The target is a YlbF family regulator from Alkalispirochaeta, with this sequence: MTQELQQATEDLARALEQEELVREYQDASREFQENRELLTLRQEYTRLAQALHNKQIDGTLTQEDITGIRSLQSEMQNHPAMKSFLEVREKTVELLSATTHSISQVVGFDFSATAAPPSSCCG

Its binding site is almost entirely helical and mixes hydrophobic, polar and charged side chains. The binder is a nanobody, which starts as: QVQLVESGGGLVQAGGSLRLSCAASGSISIFDIMGWYRQAPGKQRELVAAIYAGVLTEYADSVKGRFTLSRDNAKNTVYLQMNSLKPEDTAVYYCNVERVRDYWGQGTQVTVSS

Predicted structure:
Amino acid sequence: MTQELQQATEDLARALEQEELVREYQDASREFQENRELLTLRQEYTRLAQALHNKQIDGTLTQEDITGIRSLQSEMQNHPAMKSFLEVREKTVELLSATTHSISQVVGFDFSATAAPPSSCCG
Amino acid sequence: QVQLVESGGGLVQAGGSLRLSCAASGSISIFDIMGWYRQAPGKQRELVAAIYAGVLTEYADSVKGRFTLSRDNAKNTVYLQMNSLKPEDTAVYYCNVERVRDYWGQGTQVTVSS
Repeated sequence: MTQELQQATEDLARALEQEELVREYQDASREFQENRELLTLRQEYTRLAQALHNKQIDGTLTQEDITGIRSLQSEMQNHPAMKSFLEVREKTVELLSATTHSISQVVGFDFSATAAPPSSCCG
Repeated sequence: QVQLVESGGGLVQAGGSLRLSCAASGSISIFDIMGWYRQAPGKQRELVAAIYAGVLTEYADSVKGRFTLSRDNAKNTVYLQMNSLKPEDTAVYYCNVERVRDYWGQGTQVTVSS
């Protein structure tokens, strides 16, 4: 990478860092990752989904099981840290998308798509 | 904003098969419920299938044993394999991501001729 490109990249990064929304995203992301109540709910949801998947495989899954996991998902999704994170993340994605669109207009190809790693084969 | 891109709809004869796919862009995770709803003319939109945490599936009774929902978590994509299609399956099929609020695709028409 040339010195000129390196400097321009650092200038862009500094401009993004100065956006109030980017700082809001950093704070909301930290709270999402570190909030103990939300961590517990996320872990419970994942564990319950796997346990119920095992019941589905062996034919013992019930409607009460489905109601239970929907209730837990609702509790997790309505947690204030989750709601705040999702709202700020959505706005941040819009800002970043607008930024990469502007780059794409100048360079003449889809900047974000070209920079993305190749799709992994076979989920 | 979550964007949902559906594909795979079309016209098929009864007894036939279609595979719908829905690619989600933006910031979604395994904590979101992904799935498919359908709406026939003059009827309410109804759940067809949902997947929880990428592993647990739920199906409407009318499609159990005929439809299979799967999710590729790395691609944030869900697939609905529809086999043994009946004229009653004719509807607009909507991809859905369920979280604090629901996100919907534009819909893809599935028409099953007798």

Residues are numbered sequentially along each chain, not by an antibody scheme. All complexes are modelled, and the binding outcomes are predictions drawn from them, not measurements. Each step alters the best design so far, called the parent.

The first replacement is Y103R in the binder's CDR3, where Tyr103 hydrogen-bonds to target Glu90. It is predicted to render the binder less potent. Arg103 only grazes the glutamate, and binder Phe31 loses a backbone hydrogen bond to target Gln77. These losses or the added positive charge may be responsible, and the parent is retained.

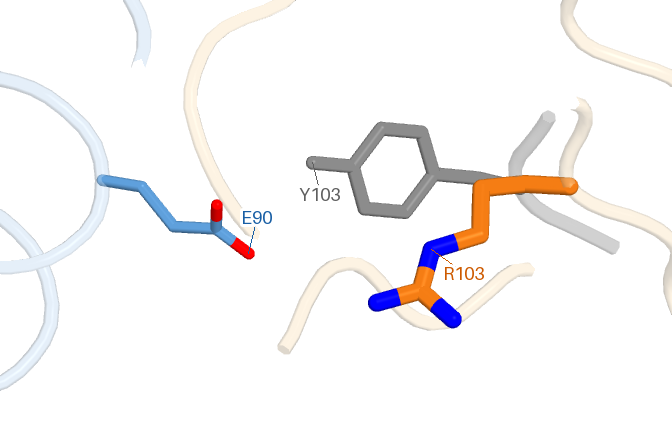
Y103R beside target Glu90, with the old side chain gray, the new one orange and the target's residues blue. In every panel, a dashed line is a polar contact in that particular model; only those that persist from model to model count as bonds in the text.

R99K alters a CDR3 arginine in marginal contact with target Gln73, Gln77 and Leu86. In the model it appears detrimental to binding. Lysine still brushes Gln77 and Leu86, but binder Phe31 loses its bond to Gln77 and Val100 no longer rests against that residue, suggesting an indirect cost. Arg99 stays.

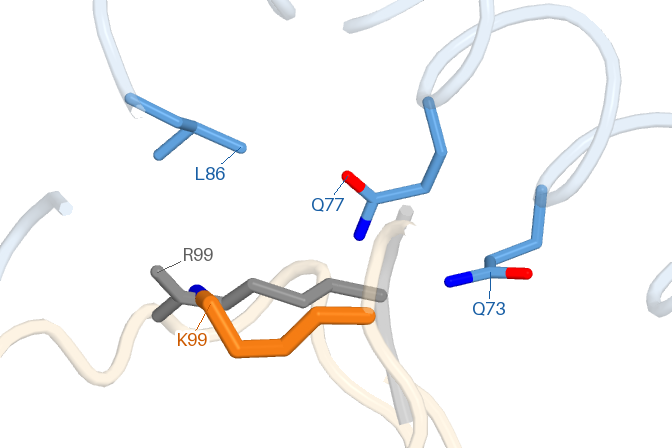
R99K with target Gln73, Gln77 and Leu86.

R101K makes the same exchange at a CDR3 position with no persistent target contact. The prediction is that binding holds steady. Lys101 is equally unengaged and preserves the charge, which probably explains the indifference. The parent is unchanged.

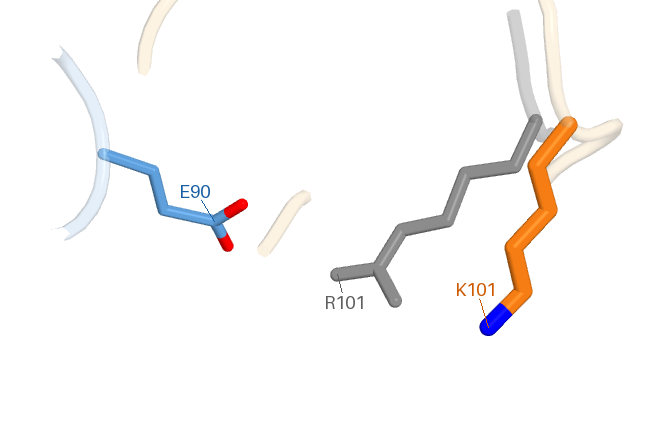
R101K with target Glu90.

Y52F removes the hydroxyl from a CDR2 tyrosine that lies against target Ile69 and Arg70 and hydrogen-bonds to the latter. The variant behaves in the model as an improved binder. Phe52 keeps the packing without the bond, so the ring seems to be what matters; the hydroxyl may cost more to strip of water than its bond repays. Y52F is carried forward.

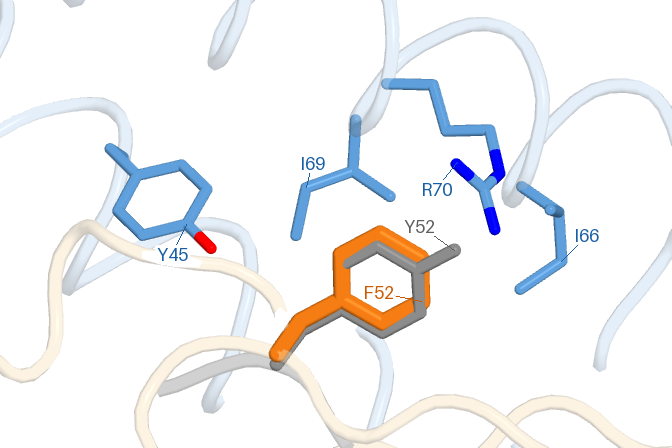
Y52F among target Tyr45, Ile66, Ile69 and Arg70.

T57R+E58S+R99K changes three polar residues. In the parent, Thr57 hydrogen-bonds to target Gln56, Glu58 touches Ile66 and forms a salt bridge with Arg70, and Arg99 now pairs with Glu90. If these replacements go ahead, the parent is expected to be by far the better binder. The variant cannot be placed reliably on the target and is dropped. Lost charge pairing is a plausible cause, although no replacement can be singled out.

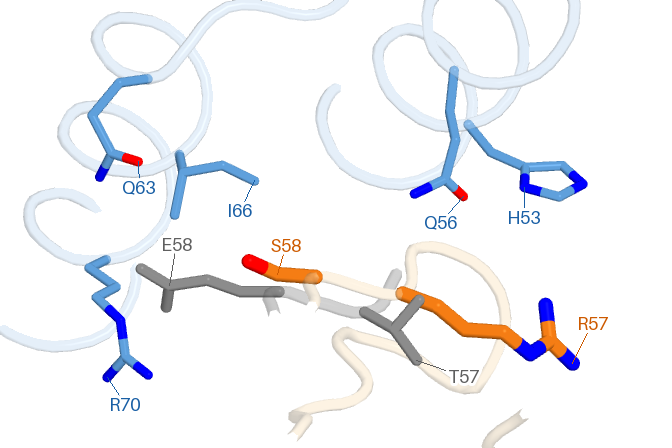
T57R+E58S with target His53, Gln56, Ile66 and Arg70.

I28V shortens a CDR1 side chain that only skims target Arg89. When it is applied, predicted binding should persist essentially unchanged. Val28 makes no lasting contact, consistent with a peripheral position, and the parent keeps isoleucine.

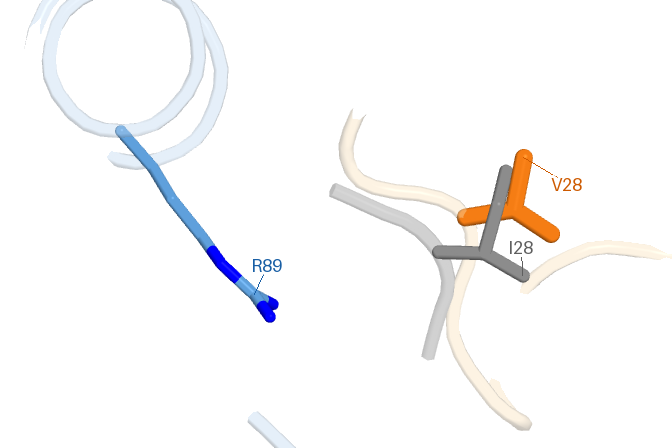
I28V with target Arg89.

S29I puts a branched hydrophobic residue in place of a CDR1 serine that has no stable partner on the target. It is predicted to render the binder more potent. Ile29 settles against target Met82, Leu86 and Arg89, while binder Ser27 gains contact with Val93. Covering this largely nonpolar patch probably supplies the gain, and the variant becomes the parent.

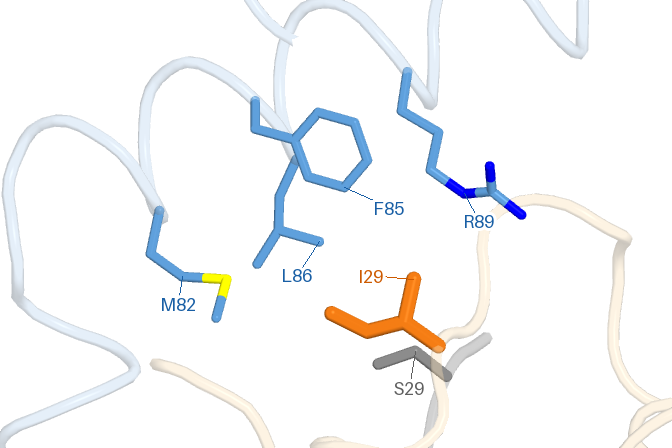
S29I with target Met82, Phe85, Leu86 and Arg89.

F31V+D32G+L56N spans CDR1 and CDR2. Binder Phe31 sits among target Phe32, Arg42, Tyr45 and Met76; binder Asp32 hydrogen-bonds to Gln77; and binder Leu56 lies against Leu52, Gln56, Leu61 and Ile69. The combination appears severely detrimental to predicted binding. No dependable bound arrangement emerges, perhaps because two hydrophobic anchors are weakened at once, but the individual effects are unresolved. The parent stands.

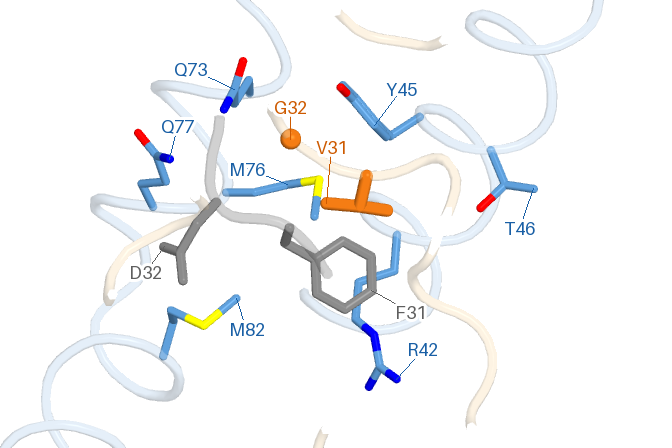
F31V+D32G with target Arg42, Tyr45, Met76 and Gln77.

I29E introduces a negative charge where isoleucine covers target Met82, Leu86 and Arg89. The computed result is that binding deteriorates. Glu29 forms a salt bridge with Arg89 but gives up the packing, and binder Gly26 and Ser27 lose their backbone bonds to that arginine. The ion pair and some new contacts elsewhere apparently cannot replace nonpolar burial, so Ile29 remains.

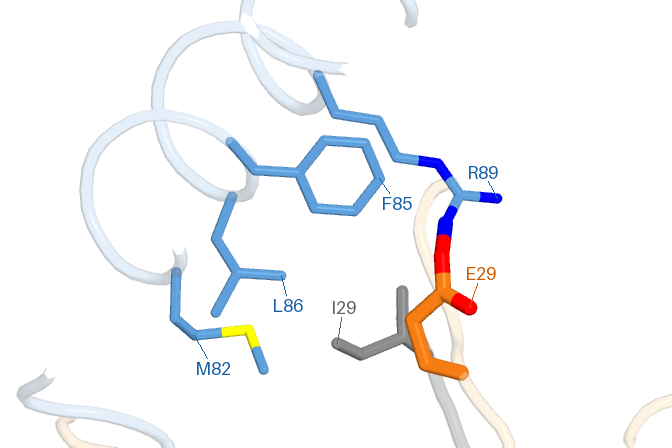
I29E with target Met82, Phe85, Leu86 and Arg89.

S27F enlarges a CDR1 serine that touches target Glu90 and Val93 and bonds through its backbone to Arg89. The variant is modelled as a compromised binder. Phe27 lies instead against Phe85, Leu86 and Arg89, and that arginine loses its backbone bonds with binder residues 26 and 27 and its packing with Ile29. The ring probably disturbs a loop that already fits, and serine is kept.

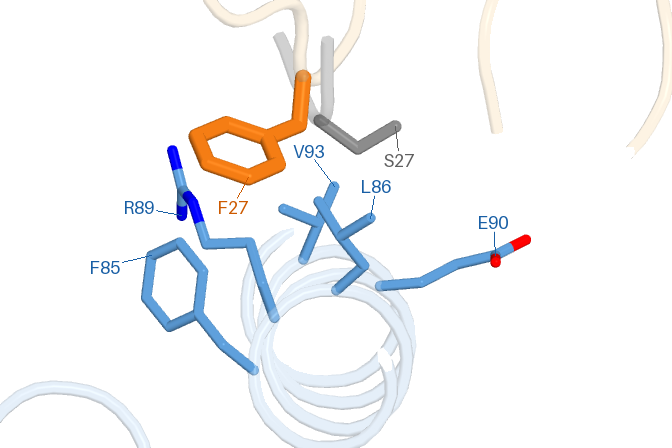
S27F with target Phe85, Leu86, Arg89, Glu90 and Val93.

F31Y+V55I+Y103N involves every CDR. Phe31 occupies the site around target Tyr45 and Met76, Val55 contacts target Ala49 and His53, and Tyr103 bonds to Glu90. If the set goes ahead, the parent is predicted to be outperformed. Tyr31 additionally reaches target Met82, Ile55 keeps the valine's partners, and binder Phe52 gains Ile66. Asn103 has no steady contact, and the Arg99 salt bridge and several contacts with target Gln77 disappear. Broader packing may outweigh these losses, though the credit cannot be divided. All three replacements enter the parent.

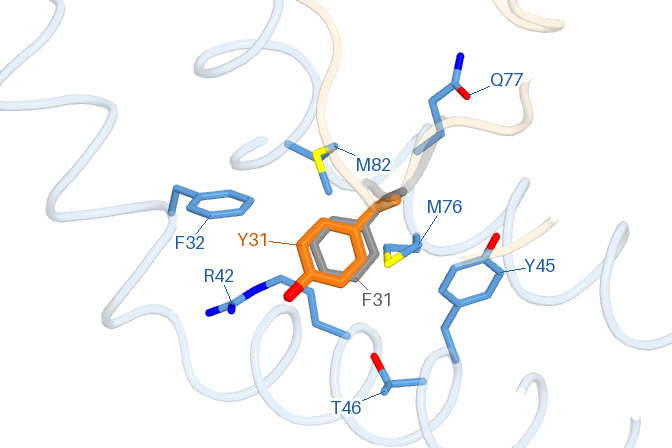
F31Y with target Phe32, Arg42, Tyr45, Met76 and Met82.

I29D+F52Y+L56V alters Ile29 on the target's Met82 and Leu86 patch, Phe52 against Ile66, Ile69 and Arg70, and Leu56 among Leu52, Gln56, Leu61 and Ile69. When it is applied, binding is expected to weaken greatly. Asp29 trades packing for a salt bridge with Arg89, Tyr52 regains its bond to Arg70, and Val56 keeps Leu52 but otherwise shifts to Ala49 and His53. Binder Arg99 also approaches the like-charged Arg89. Reduced hydrophobic burial and repulsion may both contribute, and the set is discarded.

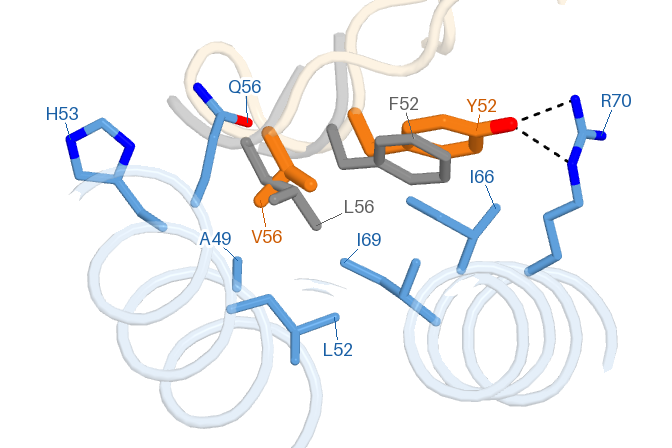
F52Y+L56V with target Ala49, Leu52, His53, Ile69 and Arg70.

I29V trims one carbon from the residue facing target Met82, Leu86 and Arg89. It renders the binder neither more nor less potent in the prediction. Val29 loses Met82 but holds the others, which suggests that nonpolar character matters more here than full reach. The parent retains Ile29.

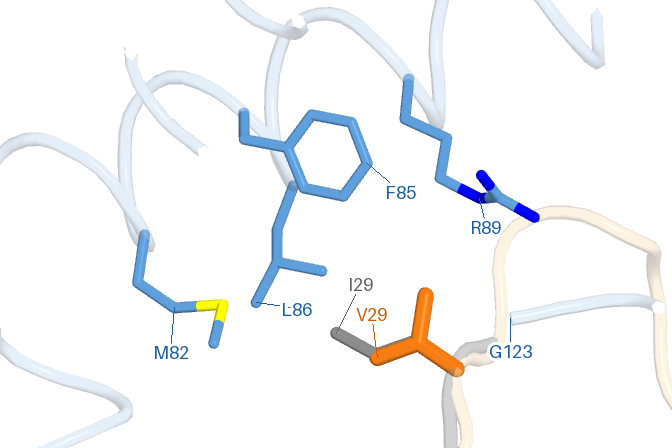
I29V with target Met82, Phe85, Leu86 and Arg89.

Y31L substitutes an aliphatic side chain for the ring that contacts target Phe32, Arg42, Tyr45, Met76 and Met82. It appears inconsequential for modelled binding. Leu31 keeps all these partners except Met82, along with the backbone bond to Gln73. A sizeable hydrophobic residue thus seems sufficient without aromaticity. Tyr31 stays in the parent.

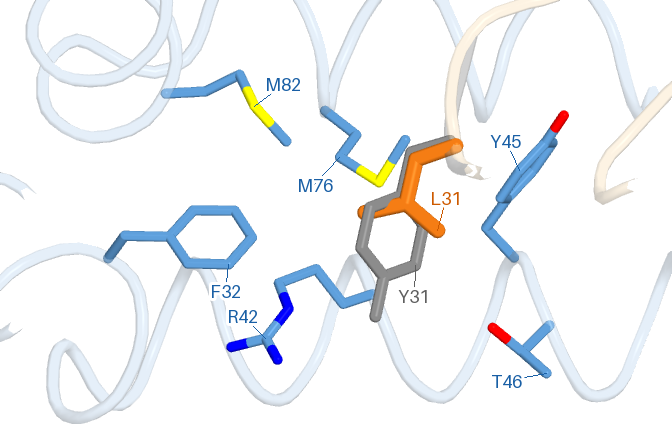
Y31L with target Phe32, Arg42, Tyr45, Met76 and Met82.

L56E places a carboxylate where the binder's leucine meets target Leu52, Gln56, Leu61 and Ile69. The prediction is that binding deteriorates sharply. The model finds no trustworthy placement for the variant, so new contacts cannot be assigned. Burying a charge among aliphatic side chains is the likely penalty, and Leu56 is kept.

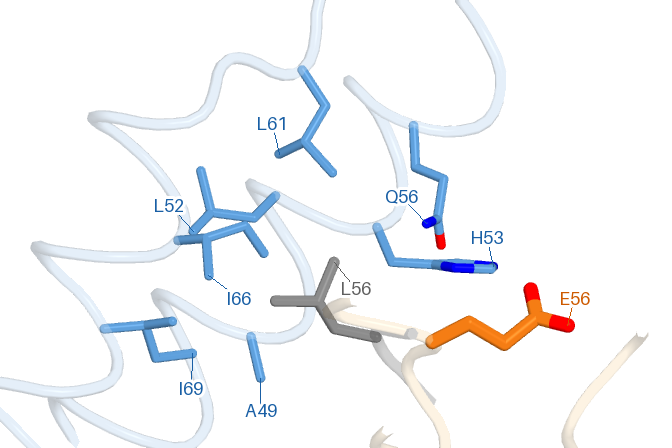
L56E laid onto the parent's pose, with target Leu52, Gln56, Leu61 and Ile69.

E58Q neutralizes the CDR2 glutamate that rests on target Ile66 and pairs with Arg70. The variant behaves as a weaker binder in the model. Gln58 still touches Ile66 but offers Arg70 only a hydrogen bond, and backbone bonds to target Arg89 and Glu90 shift or vanish. Because the two side chains are similar in shape, the charge is probably what counts. Glu58 remains.

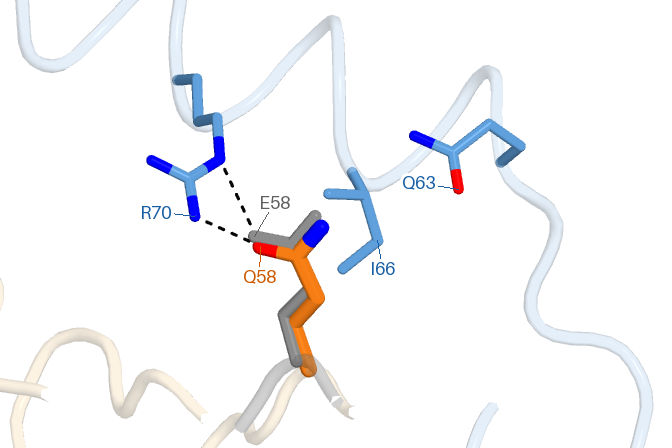
E58Q with target Gln63, Ile66 and Arg70.

The best design overall carries S29I+F31Y+Y52F+V55I+Y103N. It has a confidently modelled interface and is predicted to bind far better than the starting nanobody. Its sequence is: QVQLVESGGGLVQAGGSLRLSCAASGSIIIYDIMGWYRQAPGKQRELVAAIFAGILTEYADSVKGRFTLSRDNAKNTVYLQMNSLKPEDTAVYYCNVERVRDNWGQGTQVTVSS

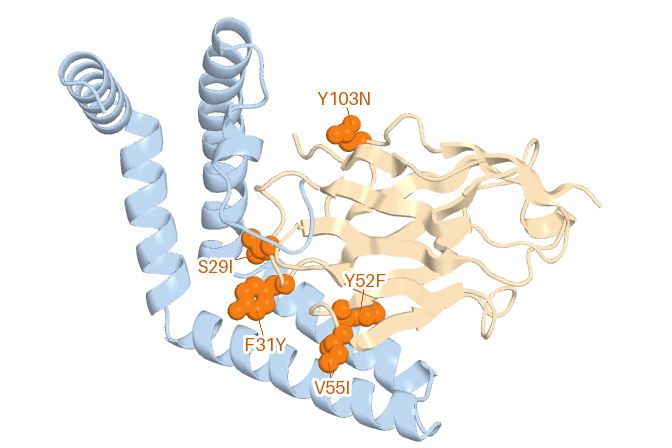
The whole final complex, with the target pale blue, the binder pale orange and the side chains that differ from the start as orange spheres.

The predictions favor a binder that covers this target's nonpolar patches with CDR1 and CDR2. In CDR1, position 29 suits isoleucine or valine against target Leu86 and Arg89, and position 31 suits a large hydrophobic residue, aromatic or leucine, among Phe32, Arg42, Tyr45 and Met76. A small residue at 27 appears to preserve the loop's backbone bonds to Arg89. In CDR2, phenylalanine is preferred to tyrosine at 52, beside target Ile69 and Arg70, and leucine at 56 fits against Leu52, Leu61 and Ile69.

Polar contacts complete the modelled interface: binder Glu58 and Glu98 pair with target Arg70, and Thr57 bonds to Gln56. Binder positions 28 and 101 tolerate conservative change. The predictions argue against acidic residues at 29 or 56, bulk at 27, loss of the charge at 58, lysine at 99 and arginine at 103. They favor a salt bridge where it accompanies packing, as at 58, and disfavor one that displaces packing, as at 29.